# Reading a nanobody interface, one side chain at a time

Our target is a DUF86 domain-containing protein from Bacillaceae: MKGITEKQRIFLTQYAGLLQEIDDAAQYAGECYIQGDEDIADRLLASVSTGLIPYNPENMTLTSIFIEDKEAMDQLQHHYSAVLTATQLTEEFTSTKEKMQFLHETFIPALHQWHLTVQKYNPNGGNQYAPH

Our starting binder is a nanobody of 113 residues: QVQLQESGGGLVQAGGSLRLSCAASGNERSLRLLGWYRQAPGKEREFVAAILRAGIAFYADSVKGRFTISRDNAKNTVYLQMNSLKPEDTAVYYCASLLAGYWGQGTQVTVSS

Predicted starting complex, target first:
Amino acid sequence: MKGITEKQRIFLTQYAGLLQEIDDAAQYAGECYIQGDEDIADRLLASVSTGLIPYNPENMTLTSIFIEDKEAMDQLQHHYSAVLTATQLTEEFTSTKEKMQFLHETFIPALHQWHLTVQKYNPNGGNQYAPH
Amino acid sequence: QVQLQESGGGLVQAGGSLRLSCAASGNERSLRLLGWYRQAPGKEREFVAAILRAGIAFYADSVKGRFTISRDNAKNTVYLQMNSLKPEDTAVYYCASLLAGYWGQGTQVTVSS
């Protein structure tokens, strides 16, 4: 029937929670840039991006769940590319304006799209719709 | 609706250690990113450290390597382990819910030379 095991379901639940917390942190970093607290924003984004590095397109658990869903794997790729850029934020961008543009136009949208896909794979009952 | 209660402050000699605790309560979002700020006499409040529920932490440069933030999600409690304390660390330390923009009453840390 469906390929989601109990181990995969537990992973997806925990991972979706992490992605929500990263989203909240990214939103707060944006507020920090607006308020002129660039140092806090830079530290926060670097830290959350480093924490996301293990969740890359070659992660065995992620591929075991998503490998046959091309759209999901493309979204993961797009999200992870933004993660890698964020780990080098201060080297990639020289102005606060550029950092805010990247955050709001690339990092957050890619994270939101990927987060929604991860949530849709949650096998918690009446809203099951894992496309294959 | 966020409640933050700090404890563990006190007087310590330079080179010593202290551990601050903060019991937090509130809605799920307000507890996701918890941290510490401090304010020394005559200075602006400054960021010290923060931690996500998932355990990802970040620090101000002035405390990196000396302070460690951690949390116990079952108790909704955040800790700040402060080692190698310097007189410059003397301040009122505030627990914070960064997403709610809320701070506790603060706890005094005094580092004597």

The site is mostly helical. One stretch of the target presents Glu21, Asp24, Ala25 and Tyr28, and another presents Ile40, Arg43, Leu44, Ser47 and Val48. The nanobody meets them with its three binding loops, CDR1 to CDR3, and part of its framework. Numbering runs sequentially along each chain rather than following an antibody scheme.

Nothing here is measured: the structures are predictions, and each change in binding is a computer model's judgment of them. Every variant carries one substitution in the nanobody and is compared with the best design so far, which we call the baseline.

## Leu99 to Val

We begin in CDR3, where Leu99 rests against the target's Asp24 and Tyr28. Changing it to Val gives a predicted loss, so Leu stays.

Val99 no longer packs against Asp24 and only grazes Tyr28. It is still hydrophobic, but one carbon shorter, and probably lacks the reach to cover the ring.

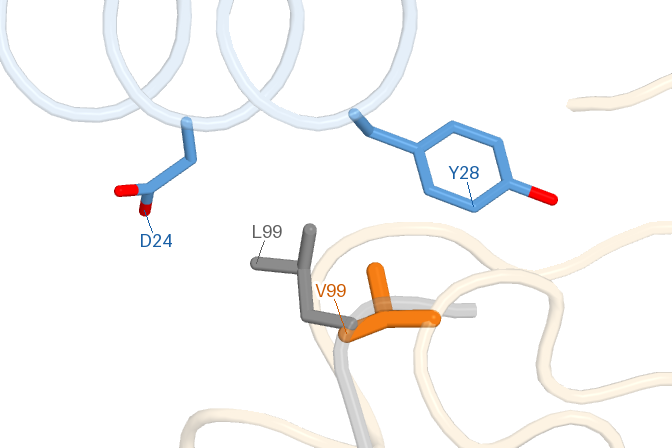
Leu99 to Val beside Asp24 and Tyr28, with the old side chain in gray, the new one in orange and the target's residues in blue. Throughout, dashed lines are the polar contacts of just the one model drawn; some don't hold up in repeat predictions, and the text doesn't count them.

## Arg53 to Ser

In CDR2, Arg53 makes a backbone hydrogen bond to the target's Glu21. Replacing it with Ser is predicted to be advantageous, and this variant becomes the baseline.

The bond survives, and framework Tyr37 now packs against the target's Ile40. Notice that Arg had no salt bridge here, despite its acidic neighbor. Removing a long side chain with no clear job may let the nanobody settle more closely.

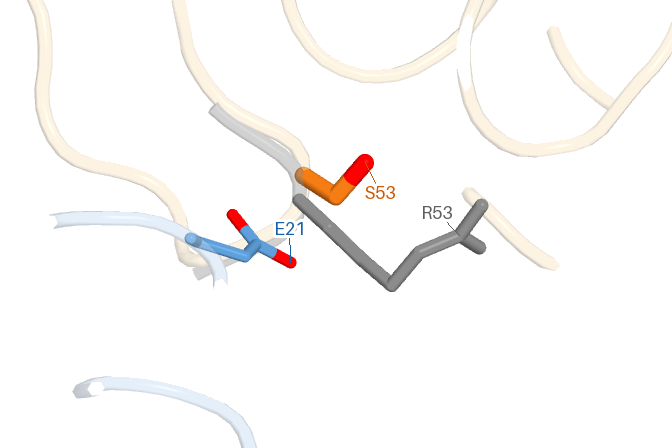
Arg53 to Ser, with the target's Glu21.

## Ala54 to His

Next door, Ala54 also has a backbone hydrogen bond to the target's Glu21. With His in its place, the predicted effect is negative.

His54 keeps the bond and adds packing against the target's Leu18 and Glu21. Other contacts shuffle: the nanobody's Ser53 gains a hydrogen bond to Glu21, while its Arg32 stops packing on the target's Asp24. The ring may be nudging the loops out of position, at a cost the added contacts do not repay.

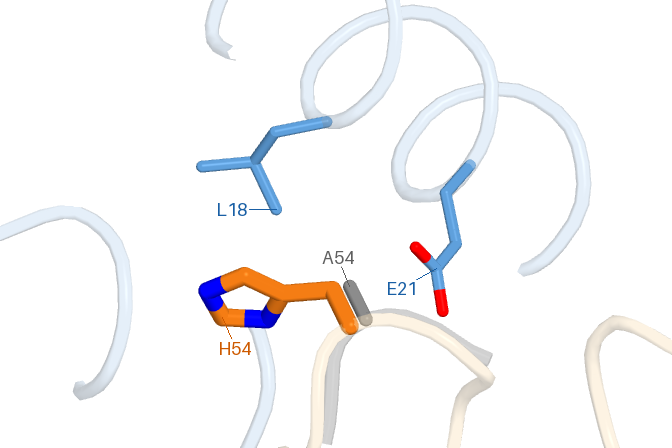
Ala54 to His, with the target's Leu18 and Glu21.

## Leu33 to Pro

Over in CDR1, Leu33 lies against the target's Tyr28. Substituting Pro brings a large predicted loss.

The model cannot place this variant with confidence, so we have no new contacts to read. Pro has less reach than Leu and constrains the backbone, and either could matter.

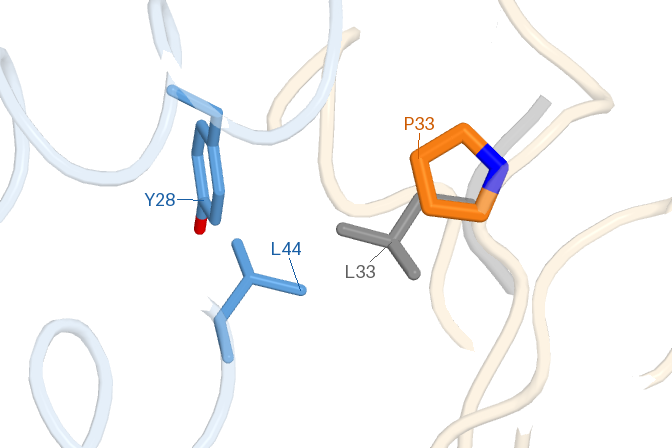
Leu33 to Pro, near the target's Tyr28 and Leu44.

## Tyr59 to Phe

Tyr59, in CDR2, meets the target's Arg43 through a backbone hydrogen bond. Phe, which lacks only the hydroxyl, is predicted to be tolerated. With no clear difference, the baseline keeps Tyr.

The backbone bond remains, with small packing changes elsewhere. The hydroxyl apparently contributes little.

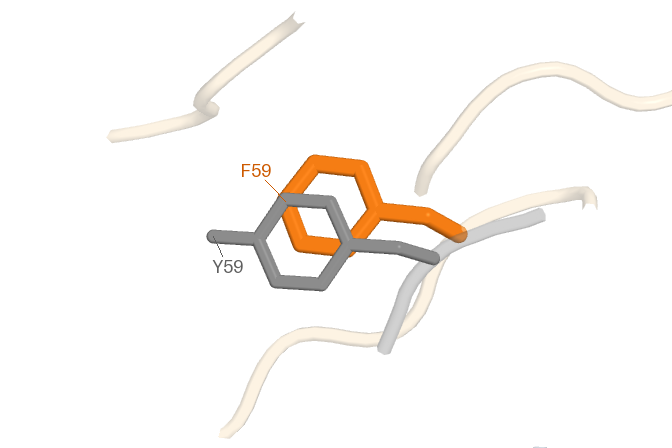
Tyr59 to Phe, with no target residue near enough to draw.

## Leu98 to Val

Back in CDR3, Leu98 is another partner of the target's Tyr28. We shorten it to Val, and the predicted effect is strongly negative.

Val98 still touches the ring, but the nanobody's Leu33 loses it. The nanobody's Tyr37 and Leu52 also let go of the target's Ile40 and Ala25, respectively. This suggests that Leu98 helps seat the surrounding interface.

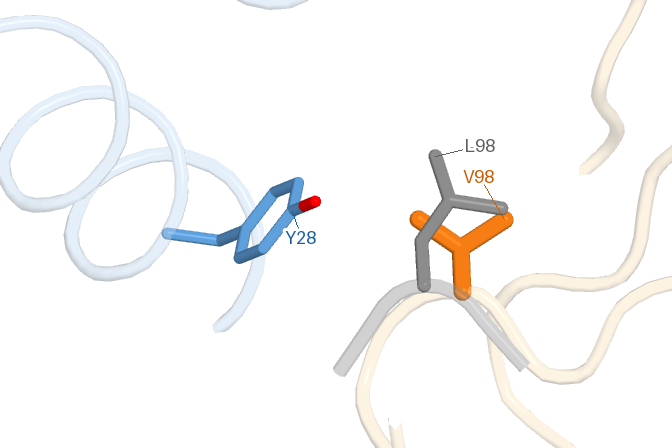
Leu98 to Val, against the target's Tyr28.

## Phe58 to Trp

Phe58, in CDR2, sits on the target's Arg43, Leu44 and Ser47. Enlarging it to Trp is predicted to be severely damaging.

No reliable bound arrangement emerges. A plausible reading is that this spot accommodates a single ring but has no room for the fused pair in Trp.

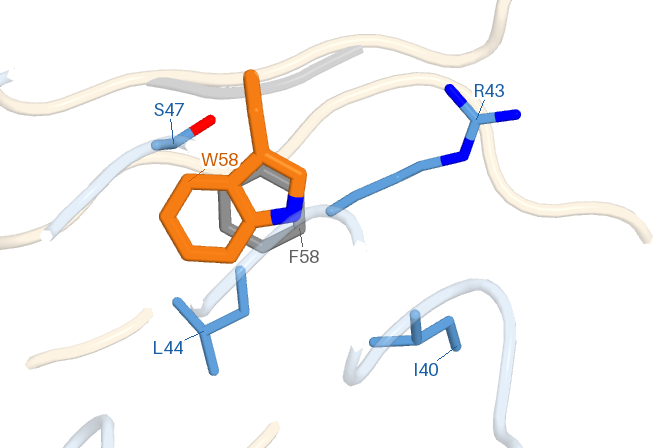
Phe58 to Trp, overlaid on the baseline's pose, among the target's Ile40, Arg43, Leu44 and Ser47.

## Leu33 to Lys

We return to Leu33 and its contact with the target's Tyr28, this time trying Lys. The result is a large predicted loss.

As with Pro, the docking is uncertain. Lys has ample length and a normal backbone, but it brings a charge to a hydrophobic patch. Together, the two variants suggest a need for a nonpolar side chain with Leu's reach.

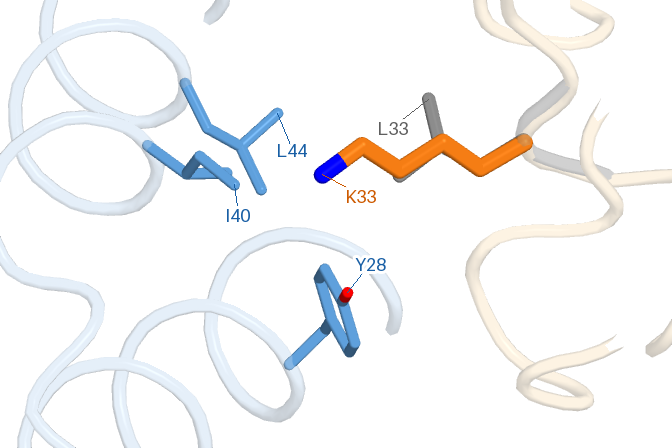
Leu33 to Lys, overlaid on the baseline's pose, near the target's Tyr28, Ile40 and Leu44.

## Leu52 to Asp

Leu52, in CDR2, packs against the target's small Ala25. Putting Asp here has a strongly negative predicted effect.

The model finds no convincing placement. A carboxylate would be costly to bury against Ala, and the target's nearby Glu21 might repel it.

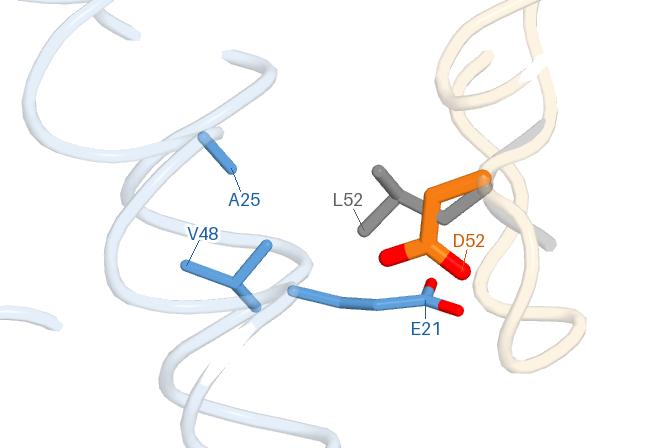
Leu52 to Asp, overlaid on the baseline's pose, near the target's Glu21, Ala25 and Val48.

## Leu98 to Tyr

Now we offer the target's Tyr28 an aromatic partner, replacing its neighbor Leu98 with Tyr. This is predicted to be damaging, though less so than Val.

Tyr98 maintains the contact. The nanobody's Leu33 picks up the target's Leu44, while its Leu52 slips off Ala25. The ring seems to fit only with some rearrangement.

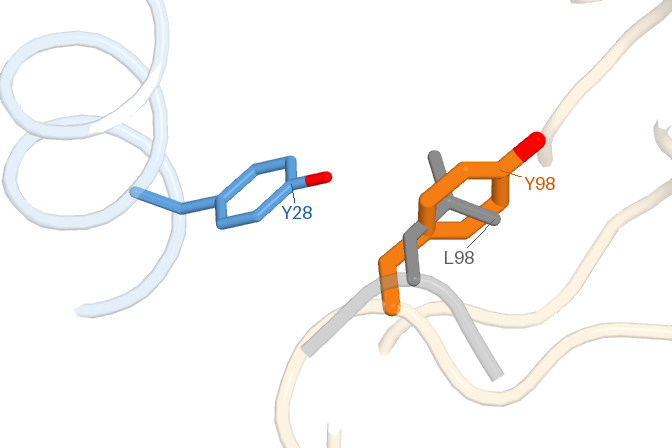
Leu98 to Tyr, against the target's Tyr28.

## Tyr59 to Glu

Tyr59, with its backbone bond to the target's Arg43, next becomes Glu. The predicted effect is neutral, and the baseline stands.

You might expect a salt bridge with Arg43, but only the backbone bond appears. The side chain probably faces away from the target.

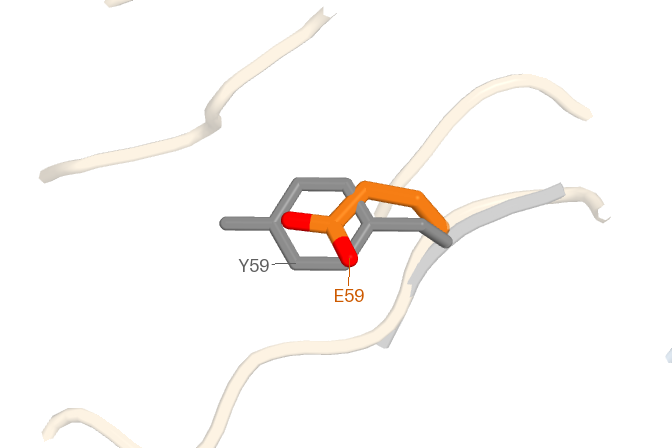
Tyr59 to Glu, with no target residue in drawing range.

## Leu52 to Arg

At Leu52, which covers the target's Ala25, we try a positive charge with Arg. This produces a large predicted loss.

Again the complex cannot be modelled confidently. Since both charges fare badly, repulsion from the target's Glu21 cannot be the whole story. More likely, this position needs a nonpolar side chain of modest size.

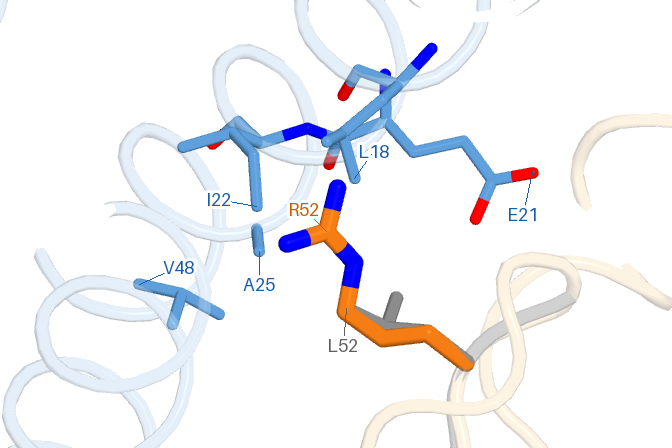
Leu52 to Arg, overlaid on the baseline's pose, near the target's Leu18, Glu21, Ile22, Ala25 and Val48.

## Arg32 to Tyr

Arg32, in CDR1, packs against the target's Glu21 and Asp24 and forms a salt bridge with the latter. Exchanging it for Tyr is predicted to be highly damaging.

Tyr32 touches both acids, without the salt bridge. Although some contacts appear elsewhere, the nanobody's Leu33, Tyr37 and Leu52 part from the target's Tyr28, Ile40 and Ala25, respectively. The rigid ring may disturb how the whole face sits; this variant alone cannot tell us whether the charge matters.

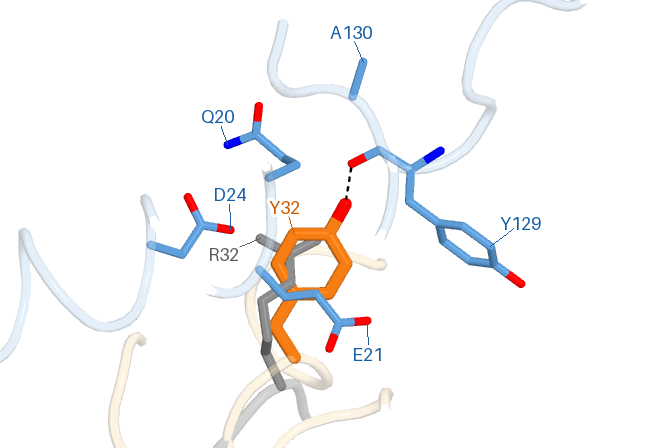
Arg32 to Tyr, with target residues including Glu21, Asp24 and Tyr129.

## Leu98 to Ile

Leu98, on the target's Tyr28, now becomes its isomer, Ile. We see a large predicted loss.

Ile98 still meets the ring, but the nanobody's Leu33 loses it, just as with Val. Both Ile and Val branch right next to the backbone, and Tyr, which does not, costs less. Shape therefore seems to matter here, beyond hydrophobicity.

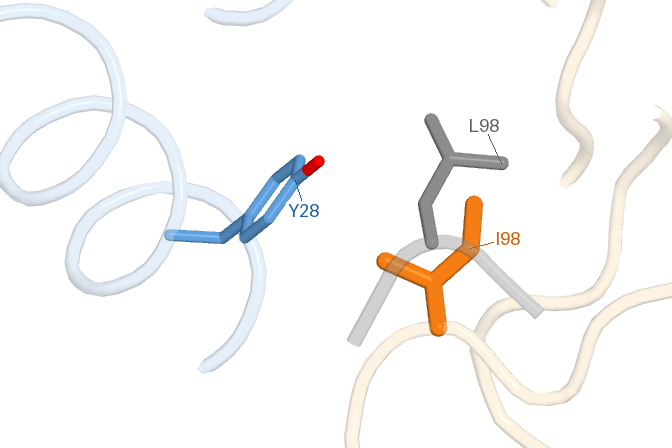
Leu98 to Ile, against the target's Tyr28.

## Tyr59 to Gln

We revisit Tyr59, backbone-bonded to the target's Arg43, and substitute Gln. There is a predicted gain, and Gln59 joins Ser53 in the baseline.

The backbone bond is unchanged and nothing new forms. The contacts do not explain why Gln outperforms Tyr, Phe and Glu.

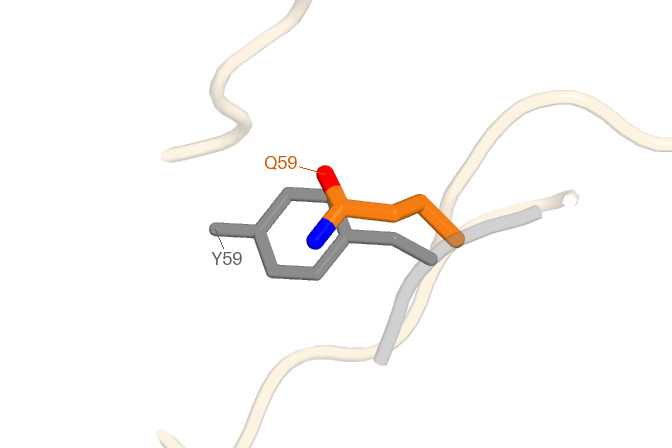
Tyr59 to Gln, with no target residue close enough to show.

## Leu52 to Arg, with Gln59 in place

In this baseline, Leu52 only brushes the target's Glu21, Ala25 and Val48. We try Arg again, and the predicted effect is strongly negative.

Once more there is no trustworthy placement. Even a lightly touching residue may occupy a space that cannot take a long, charged side chain.

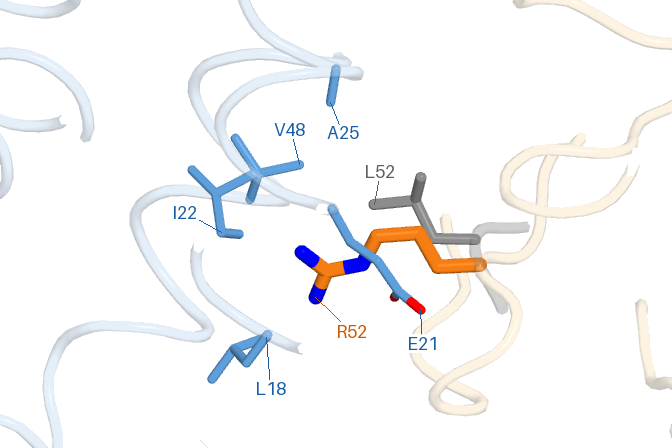
Leu52 to Arg in the Gln59 design, with the target's Leu18, Glu21, Ile22, Ala25 and Val48.

## Arg32 to Ser

Arg32 still packs on the target's Glu21 and Asp24, with its salt bridge to Asp24. Trimming it to Ser is predicted to be advantageous, and we carry Ser32 into the baseline.

Ser32 hydrogen-bonds to the target's Glu21 and packs against both that residue and the target's Tyr129. The nanobody's Glu28 now engages the same target loop, packing on Gln128 and Tyr129 and hydrogen-bonding to the backbone of Tyr129.

So the salt bridge is dispensable, and its loss alone is unlikely to explain the Tyr32 result. A small polar residue seems to make room for CDR1 and the target loop to meet.

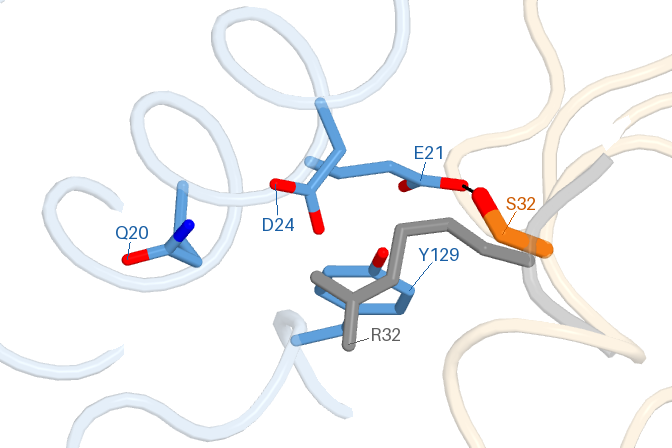
Arg32 to Ser, with target residues including Glu21, Asp24 and Tyr129.

## Leu99 to Thr

Leu99 rests on the target's Tyr28, and we change it to Thr. The substitution is predicted to be very damaging, so Leu stays.

Thr99 keeps contact with the ring, while the nanobody's framework Asn73 loses the target's His132. Like Val, Thr is short and branches early, and it also adds a polar hydroxyl. It probably makes a poorer cover for an aromatic surface.

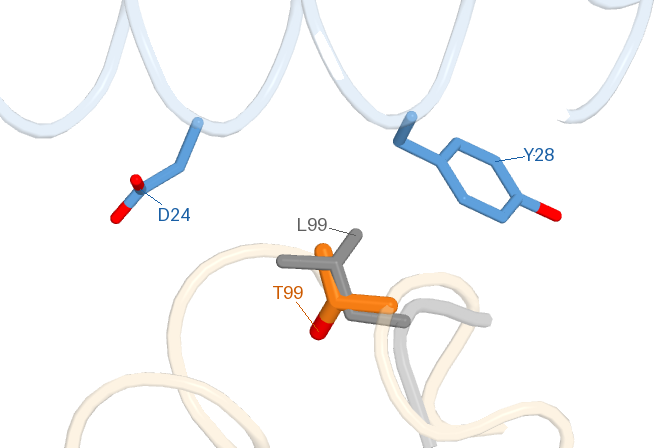
Leu99 to Thr, beside the target's Asp24 and Tyr28.

## Arg32 to Ser, Arg53 to Ser and Tyr59 to Gln together

The best design carries these three substitutions. It shows a large predicted gain over the starting nanobody, and its interface is modelled with confidence.

Here is its sequence: QVQLQESGGGLVQAGGSLRLSCAASGNERSLSLLGWYRQAPGKEREFVAAILSAGIAFQADSVKGRFTISRDNAKNTVYLQMNSLKPEDTAVYYCASLLAGYWGQGTQVTVSS

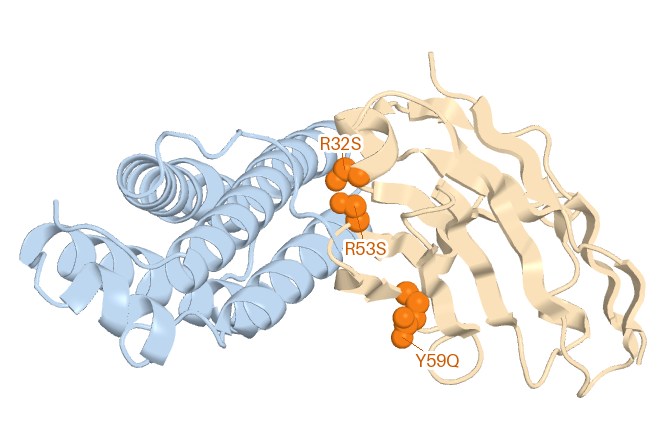
The final complex, with the target in pale blue, the nanobody in pale orange and the side chains that differ from the start as orange spheres.

So what does this target want? The predictions favor a hydrophobic cluster around its Tyr28, supplied by the nanobody's Leu33, Leu98 and Leu99. They also favor the nanobody's Phe58 against the target's Arg43, Leu44 and Ser47, and Leu at binder position 52.

Around the target's Glu21, they favor small binder residues: Ser32, Ser53 and Ala54, all hydrogen-bonded to it. With Ser32, the nanobody's Glu28 also reaches the target's Gln128 and Tyr129. Binder position 59 bonds through its backbone and accepts varied side chains, with Gln predicted best among those tried.

The nanobody's Tyr37 and Phe47 on the target's Ile40, its Ile56 on Ser47 and Val48, and its Asp61 salt bridge to Arg43 round out the modelled interface, though no variant tests them.

On the binder, the predictions argue against charge at 33 or 52, Pro at 33, early-branching side chains at 98 or 99, and bulky rings at 32, 54 or 98, as well as Trp at 58. Throughout, they favor a close fit over extra bulk or a tempting charge pair.